An arginine projects from a helix of the small ubiquitin-related modifier (SUMO), offering a binder both a positive charge and a long stem to rest against. It borders a groove between that helix and a strand, the target site for this nanobody.

Target sequence: MGDDNAPKEKNNEPINLTVHGQDGSVIHFKIKRTTPFKKLMNAYCQRLGLTLSNVRFTCDGEHVQYEDTPESLDLHDNDTIEVFQTQTGGI

Starting nanobody: QLQLVESGGGLVQAGGSLRLSCTASGSISGAGWFRQGPGKEREFVAYINLRYGNIYYADSVKGRFTISRDNAKNTLYLQMNSLKSEDTAVYYCAAYDGEDIDTEMVWGKGTRVTVSS

Backbone model:
Amino acid sequence: MGDDNAPKEKNNEPINLTVHGQDGSVIHFKIKRTTPFKKLMNAYCQRLGLTLSNVRFTCDGEHVQYEDTPESLDLHDNDTIEVFQTQTGGI
Amino acid sequence: QLQLVESGGGLVQAGGSLRLSCTASGSISGAGWFRQGPGKEREFVAYINLRYGNIYYADSVKGRFTISRDNAKNTLYLQMNSLKSEDTAVYYCAAYDGEDIDTEMVWGKGTRVTVSS
């Protein structure tokens, strides 16, 4: 059994997450189970030109915090994260 | 080394149309257009997921702008109709390849669009 190449545990295996915006946007990410969601949030905002403070990320209706990970939220492959934008002055 | 080259910018009258092009030197999986007007921050215009075909527009351009692609030429387009003076900006193409979270956006150098009244 290789010691440095042995799987430490399967929770470091990348998973695919789908990020759905309320505006109909859909972005797919491959992310390690131990990667903090701040990284995903920044990547999503970068691709769509959003400001991180103007959006809120949820999973199953619960707010996702910057330090959460797929592992800490017990997410599985192909799970969905929903994004809601802060209401901007319409009128 | 992914590189993006925009073209098609120019001077156009309000109410007119213009088509921007962005040719990629390699494979891309998502791409978009951004713009920066005089004295303004750069803002999002349009996005396309090239694997799944999802398209998204900023509210300010919905119904007037259309993003599309030509896979044979590895080129994406921005068709801009019903142009307004507030559409005056430098337009940037941006793209990435892959779904890996660490993949960085690559930016073109931009093409200038001026809408005269």

Every complex here is modelled, and every binding outcome is predicted from those models rather than measured. Numbering is sequential along each chain, not by an antibody scheme. All changes are in the binder, each made on the baseline, the best design so far.

Can you say whether Y47W raises predicted binding?

Prediction: It doesn't; it lowers it sharply. Binder Tyr47, at the start of the CDR2 loop, lies against target Ile27 and Leu48, spanning strand and helix. Tryptophan leaves the nanobody without a reliable placement, perhaps because its larger ring crowds the groove.

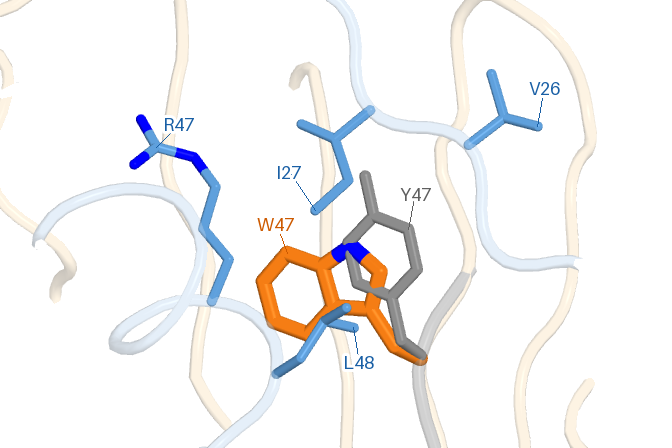
Y47W overlaid on the baseline pose, with the old side chain gray, the new one orange, and target Val26, Ile27, Arg47 and Leu48 blue. These views use one predicted model apiece and draw its polar contacts as dashes; a bond that most other predictions lack is treated as absent in the text.

Does Y96D + I101P undermine what the baseline does well?

Prediction: Yes, it undermines it. In the CDR3 loop, Asp96 keeps the tyrosine's contact with target Arg47 and adds a salt bridge. Pro101 still touches target Phe29, Lys39 and Leu40 but, lacking an amide hydrogen, loses isoleucine's backbone hydrogen bond with target Lys30. Nearby, binder Gly98 replaces Thr103 in bonding to target Arg47. Neither change can be blamed alone.

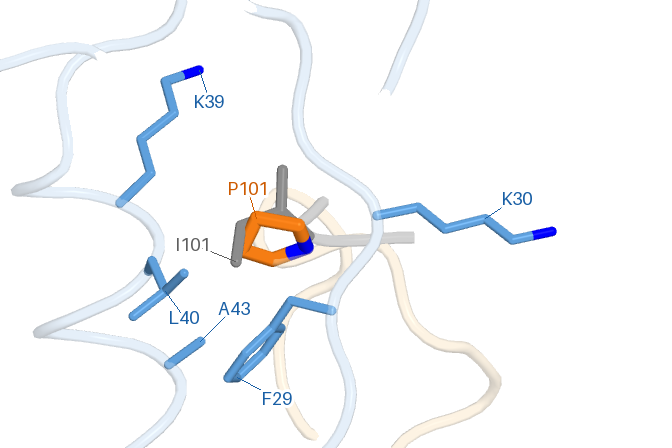
I101P beside target Phe29, Lys30, Lys39 and Leu40.

Is the Y56D + Y96D version expected to bind better than the baseline?

Prediction: No, it's a far poorer binder. Binder Tyr56, at the far end of CDR2, hydrogen-bonds to target Asp23 and touches Ser25 and Leu48, while binder Tyr96 leans on target Arg47. With both rings gone, no dependable complex emerges. Repulsion between the new Asp56 and target Asp23 may contribute.

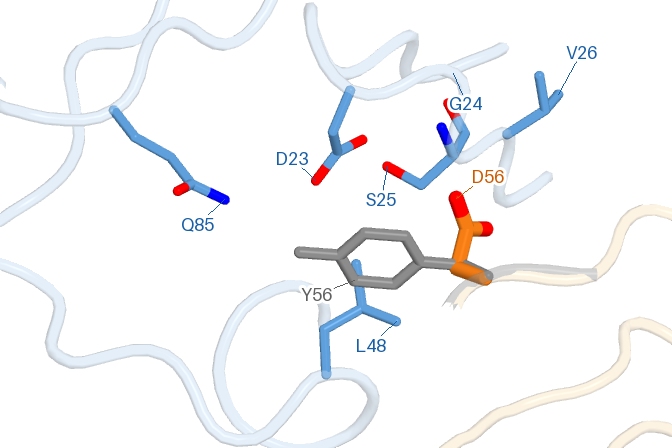
Y56D overlaid on the baseline pose, near target Asp23, Ser25 and Leu48.

Does Y56G + Y96E raise computed binding?

Prediction: It doesn't; it lowers it greatly, and the pose becomes uncertain. Glycine has no side chain to reach target Asp23 or Leu48, and glutamate replaces the ring against target Arg47. Either loss could matter.

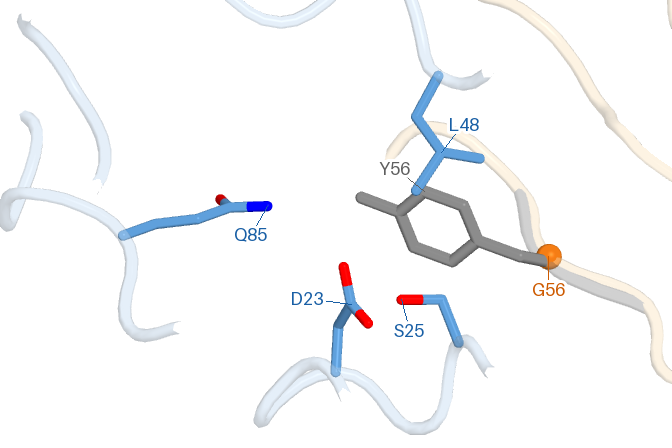
Y56G overlaid on the baseline pose, near target Asp23, Ser25 and Leu48.

Does N54Y undermine the baseline's modelled hold on the target?

Prediction: No, it keeps pace. Asparagine and tyrosine at this CDR2 position both touch target Val26 on the strand. The ring finds no additional partner, which may explain the tie, and the baseline keeps Asn54.

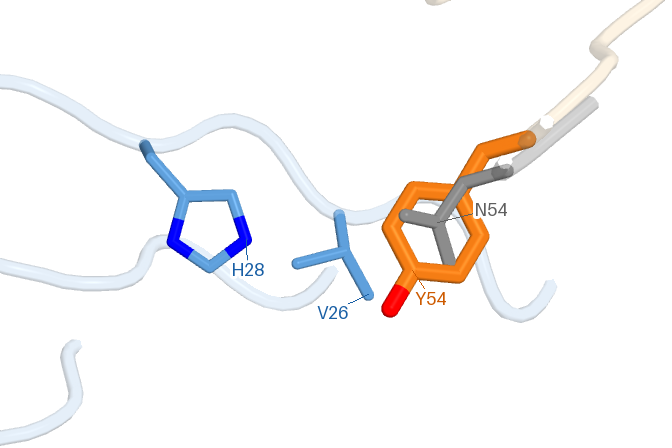
N54Y beside target Val26 and His28.

Is the Y47D mutant a better predicted binder than the baseline?

Prediction: No, it's a much poorer one, with no convincing pose. Target Ile27 and Leu48, which the tyrosine covers, are hydrophobic. A short, charged aspartate probably covers them badly and is costly to remove from water.

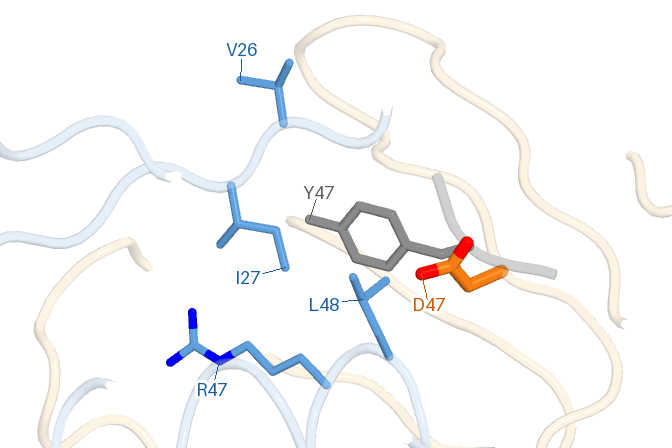
Y47D with target Val26, Ile27, Arg47 and Leu48.

Would you expect D100Y to raise binding?

Prediction: It doesn't; it lowers it. Binder Asp100 in CDR3 only grazes target Lys30 and Arg47. Tyrosine settles against target Pro14 and Lys30, but binder Asp102 loses its salt bridge to target Lys39. The added packing seems not to repay the lost charge attraction.

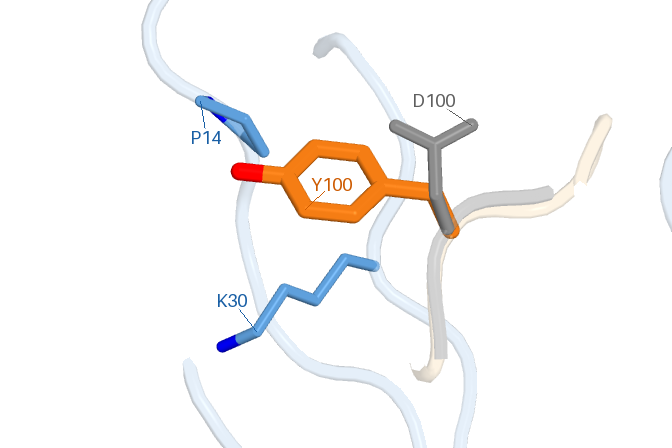
D100Y beside target Pro14 and Lys30.

Does Y96E alone undermine what the baseline achieves?

Prediction: Yes, severely. Glutamate could in principle pair with target Arg47, yet the mutant cannot be placed with confidence. The broad face that tyrosine lays against this arginine appears more useful than an opposite charge.

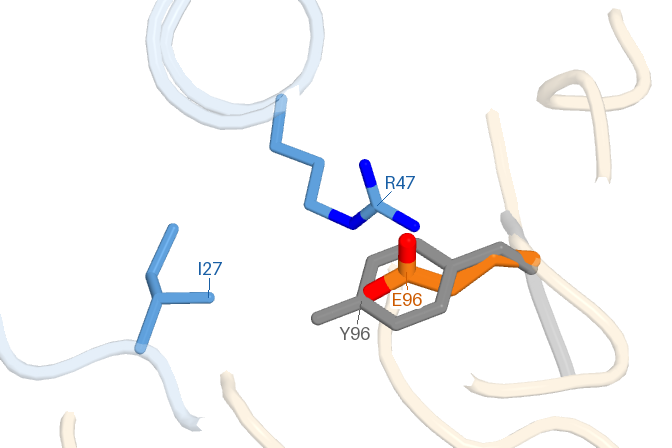
Y96E overlaid on the baseline pose, near target Ile27 and Arg47.

Is the Y96R version predicted to outbind the baseline?

Prediction: No, it's a far poorer binder, without a trustworthy pose. It removes the ring from target Arg47 and brings in a like charge. Since glutamate also fares badly, the missing ring is the likelier common cause.

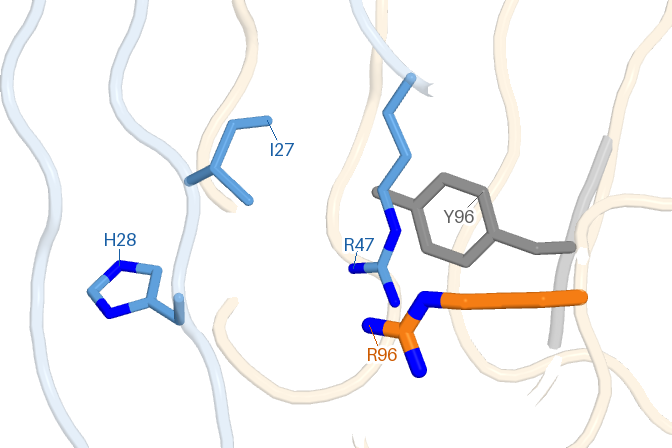
Y96R with target Ile27, His28 and Arg47.

Can you say whether D102Y raises modelled binding?

Prediction: It doesn't; it lowers it steeply. Binder Asp102 in CDR3 forms a salt bridge with Lys39 on the target helix. Neutral tyrosine cannot do that, and no reliable complex results, suggesting that the charge pair helps anchor the loop.

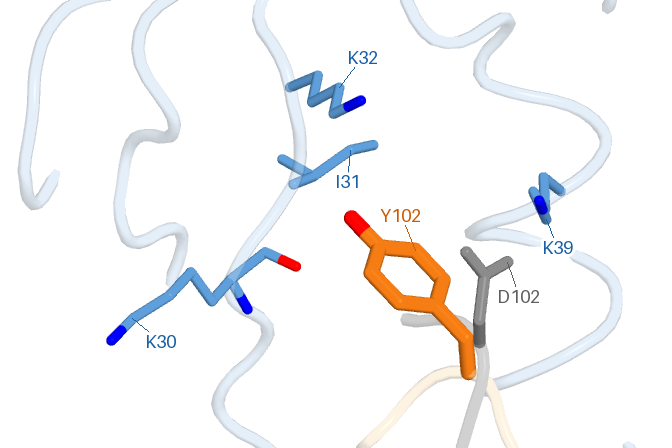
D102Y overlaid on the baseline pose, near target Lys30, Lys32 and Lys39.

Does Y47F + E99Q undermine the baseline's fit?

Prediction: Yes, it does. Phe47 retains the contacts with target Ile27 and Leu48. In CDR3, Gln99, like glutamate, touches target His28 and Phe29 and bonds backbone to backbone with Lys30. Only binder Met105's contact with target Gln46 disappears, so the contacts hardly explain the decline. The missing hydroxyl or negative charge might.

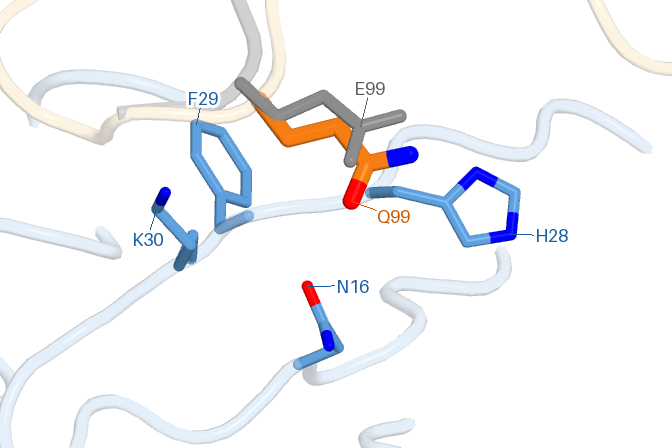
E99Q beside target Asn16, His28, Phe29 and Lys30.

Is the Y56R mutant expected to be a better binder than the baseline?

Prediction: Yes, it's the better binder, and it becomes the baseline. Tyrosine's hydrogen bond to Asp23, in a target loop, gives way to a salt bridge. Arginine also stays against target Ser25 and hydrogen-bonds to the backbone of target Leu48. Its long reach and positive tip seem to suit both partners, although binder Met105 loses touch with target Gln46.

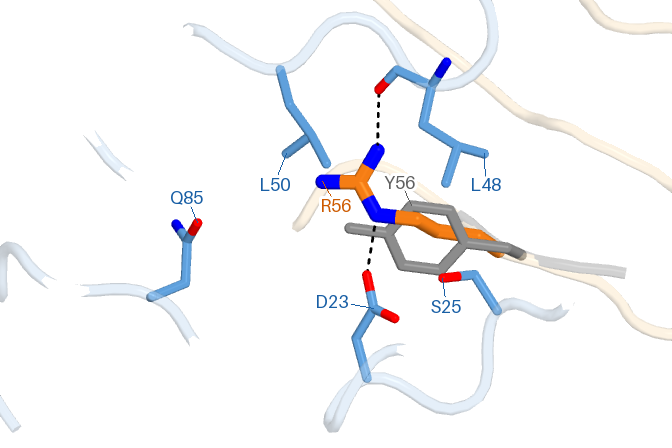
Y56R among target Asp23, Ser25, Leu48 and Leu50.

Does I101G raise predicted binding?

Prediction: It doesn't; it lowers it drastically, leaving the pose unresolved. Binder Ile101 nestles between target Phe29 on the strand and Lys39 and Leu40 on the helix. Glycine presumably leaves that space empty and loosens CDR3.

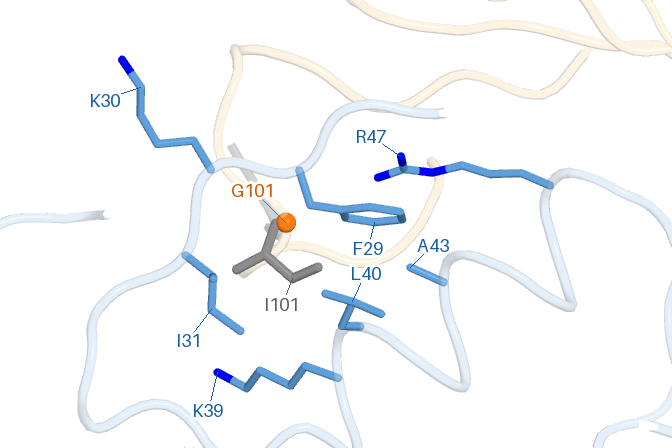
I101G with target Phe29, Ile31, Lys39 and Leu40.

Does Y52Q undermine what the baseline does well?

Prediction: No, it builds on it, and Gln52 joins Arg56 in the baseline. Tyrosine at this CDR2 position rests against His28 on the target strand, whereas glutamine hydrogen-bonds to it. A flexible polar partner apparently suits this histidine better.

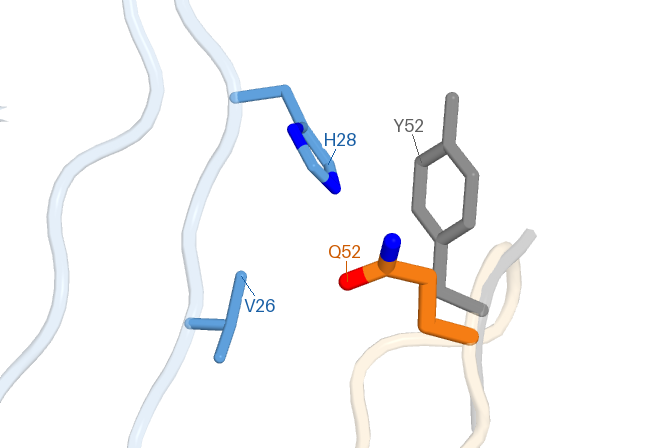
Y52Q beside target Val26 and His28.

Is the R56Y + I101W version a better modelled binder than the baseline?

Prediction: No, it's much poorer, with no credible placement. Restoring Tyr56 gives up the salt bridge to target Asp23. Tryptophan may also overfill the space where isoleucine meets target Phe29, Ile31, Lys39 and Leu40, though its share of the loss is unknown.

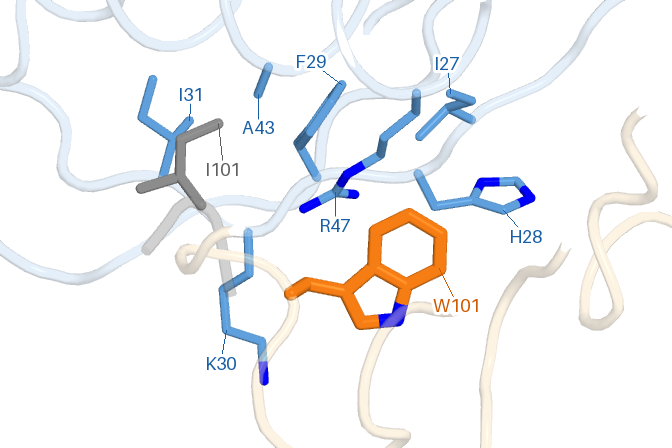
I101W overlaid on the baseline pose, near target Phe29, Ile31, Ala43 and Arg47.

Would you expect R51V + I101P to raise binding?

Prediction: It does, and both changes enter the baseline. In CDR2, Arg51 touches target His28, while valine makes no lasting contact. Pro101 keeps isoleucine's packing with target Phe29, Ile31, Lys39 and Leu40 but loses the backbone bond with Lys30. Binder Asp100 gains a backbone hydrogen bond to target Arg47, and binder Asp102 now also presses against target Lys39.

Proline may stiffen the loop helpfully, but it also appears in the poorer Y96D + I101P mutant, and neither change is tested alone.

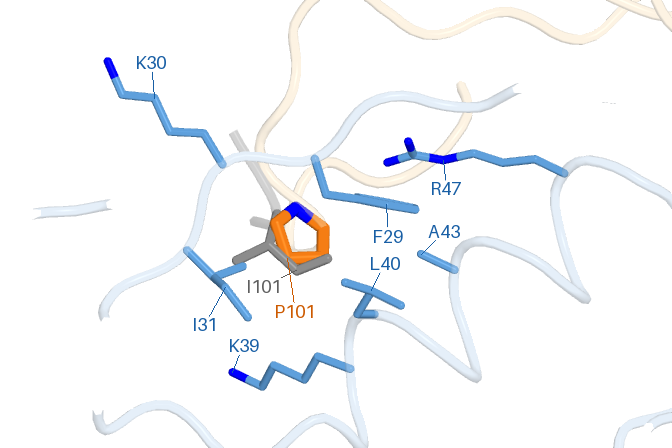
I101P among target Phe29, Ile31, Lys39, Leu40 and Arg47.

Does R56N + Y96L undermine the baseline's computed binding?

Prediction: Yes, heavily, and no dependable pose remains. Neutral asparagine cannot reproduce Arg56's salt bridge to target Asp23 and is probably too short to reach the target's Leu48 backbone. Leucine is hydrophobic but lacks the flat ring that Tyr96 offers target Arg47. The two effects cannot be separated.

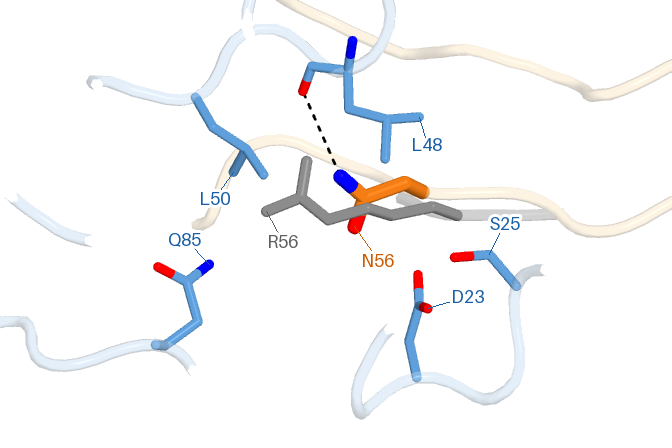
R56N near target Asp23, Ser25, Leu48 and Leu50.

The best design overall carries R51V + Y52Q + Y56R + I101P. It is predicted to bind far better than the starting nanobody, with a confidently modelled interface.

Final nanobody: QLQLVESGGGLVQAGGSLRLSCTASGSISGAGWFRQGPGKEREFVAYINLVQGNIRYADSVKGRFTISRDNAKNTLYLQMNSLKSEDTAVYYCAAYDGEDPDTEMVWGKGTRVTVSS

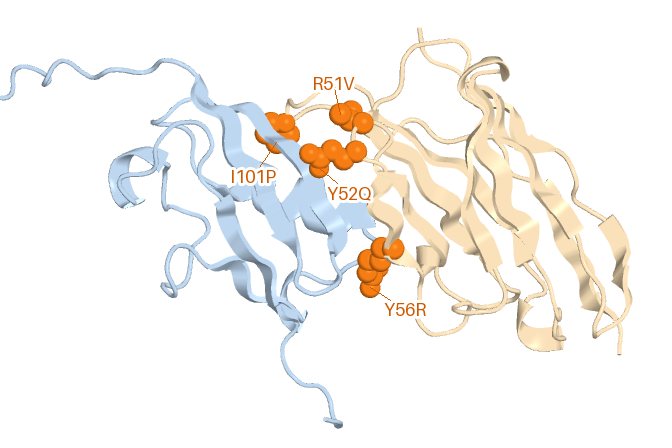
The final complex, with the target pale blue, the binder pale orange, and side chains that differ from the start as orange spheres.

Against this target, the predictions favor a binder with closely fitted packing between strand and helix, flanked by matched polar partners. They favor tyrosine at binder position 47, over target Ile27 and Leu48, and at 96, against target Arg47. Position 101 calls for a compact hydrophobic side chain beside target Phe29 and Leu40, either isoleucine or, as in the best design with Val51, proline.

Around that core, they favor Arg56 to link target Asp23 with the Leu48 backbone, Gln52 to hydrogen-bond with target His28, and Asp102 to pair with target Lys39. The best design also keeps Glu99 and Asp100, which make backbone hydrogen bonds with target Lys30 and Arg47 respectively. Position 54 accepts either asparagine or tyrosine.

The predictions argue against tryptophan or aspartate at binder position 47, a charge of either sign at 96, glycine at 101, and trading the aspartates at 100 or 102 for tyrosine.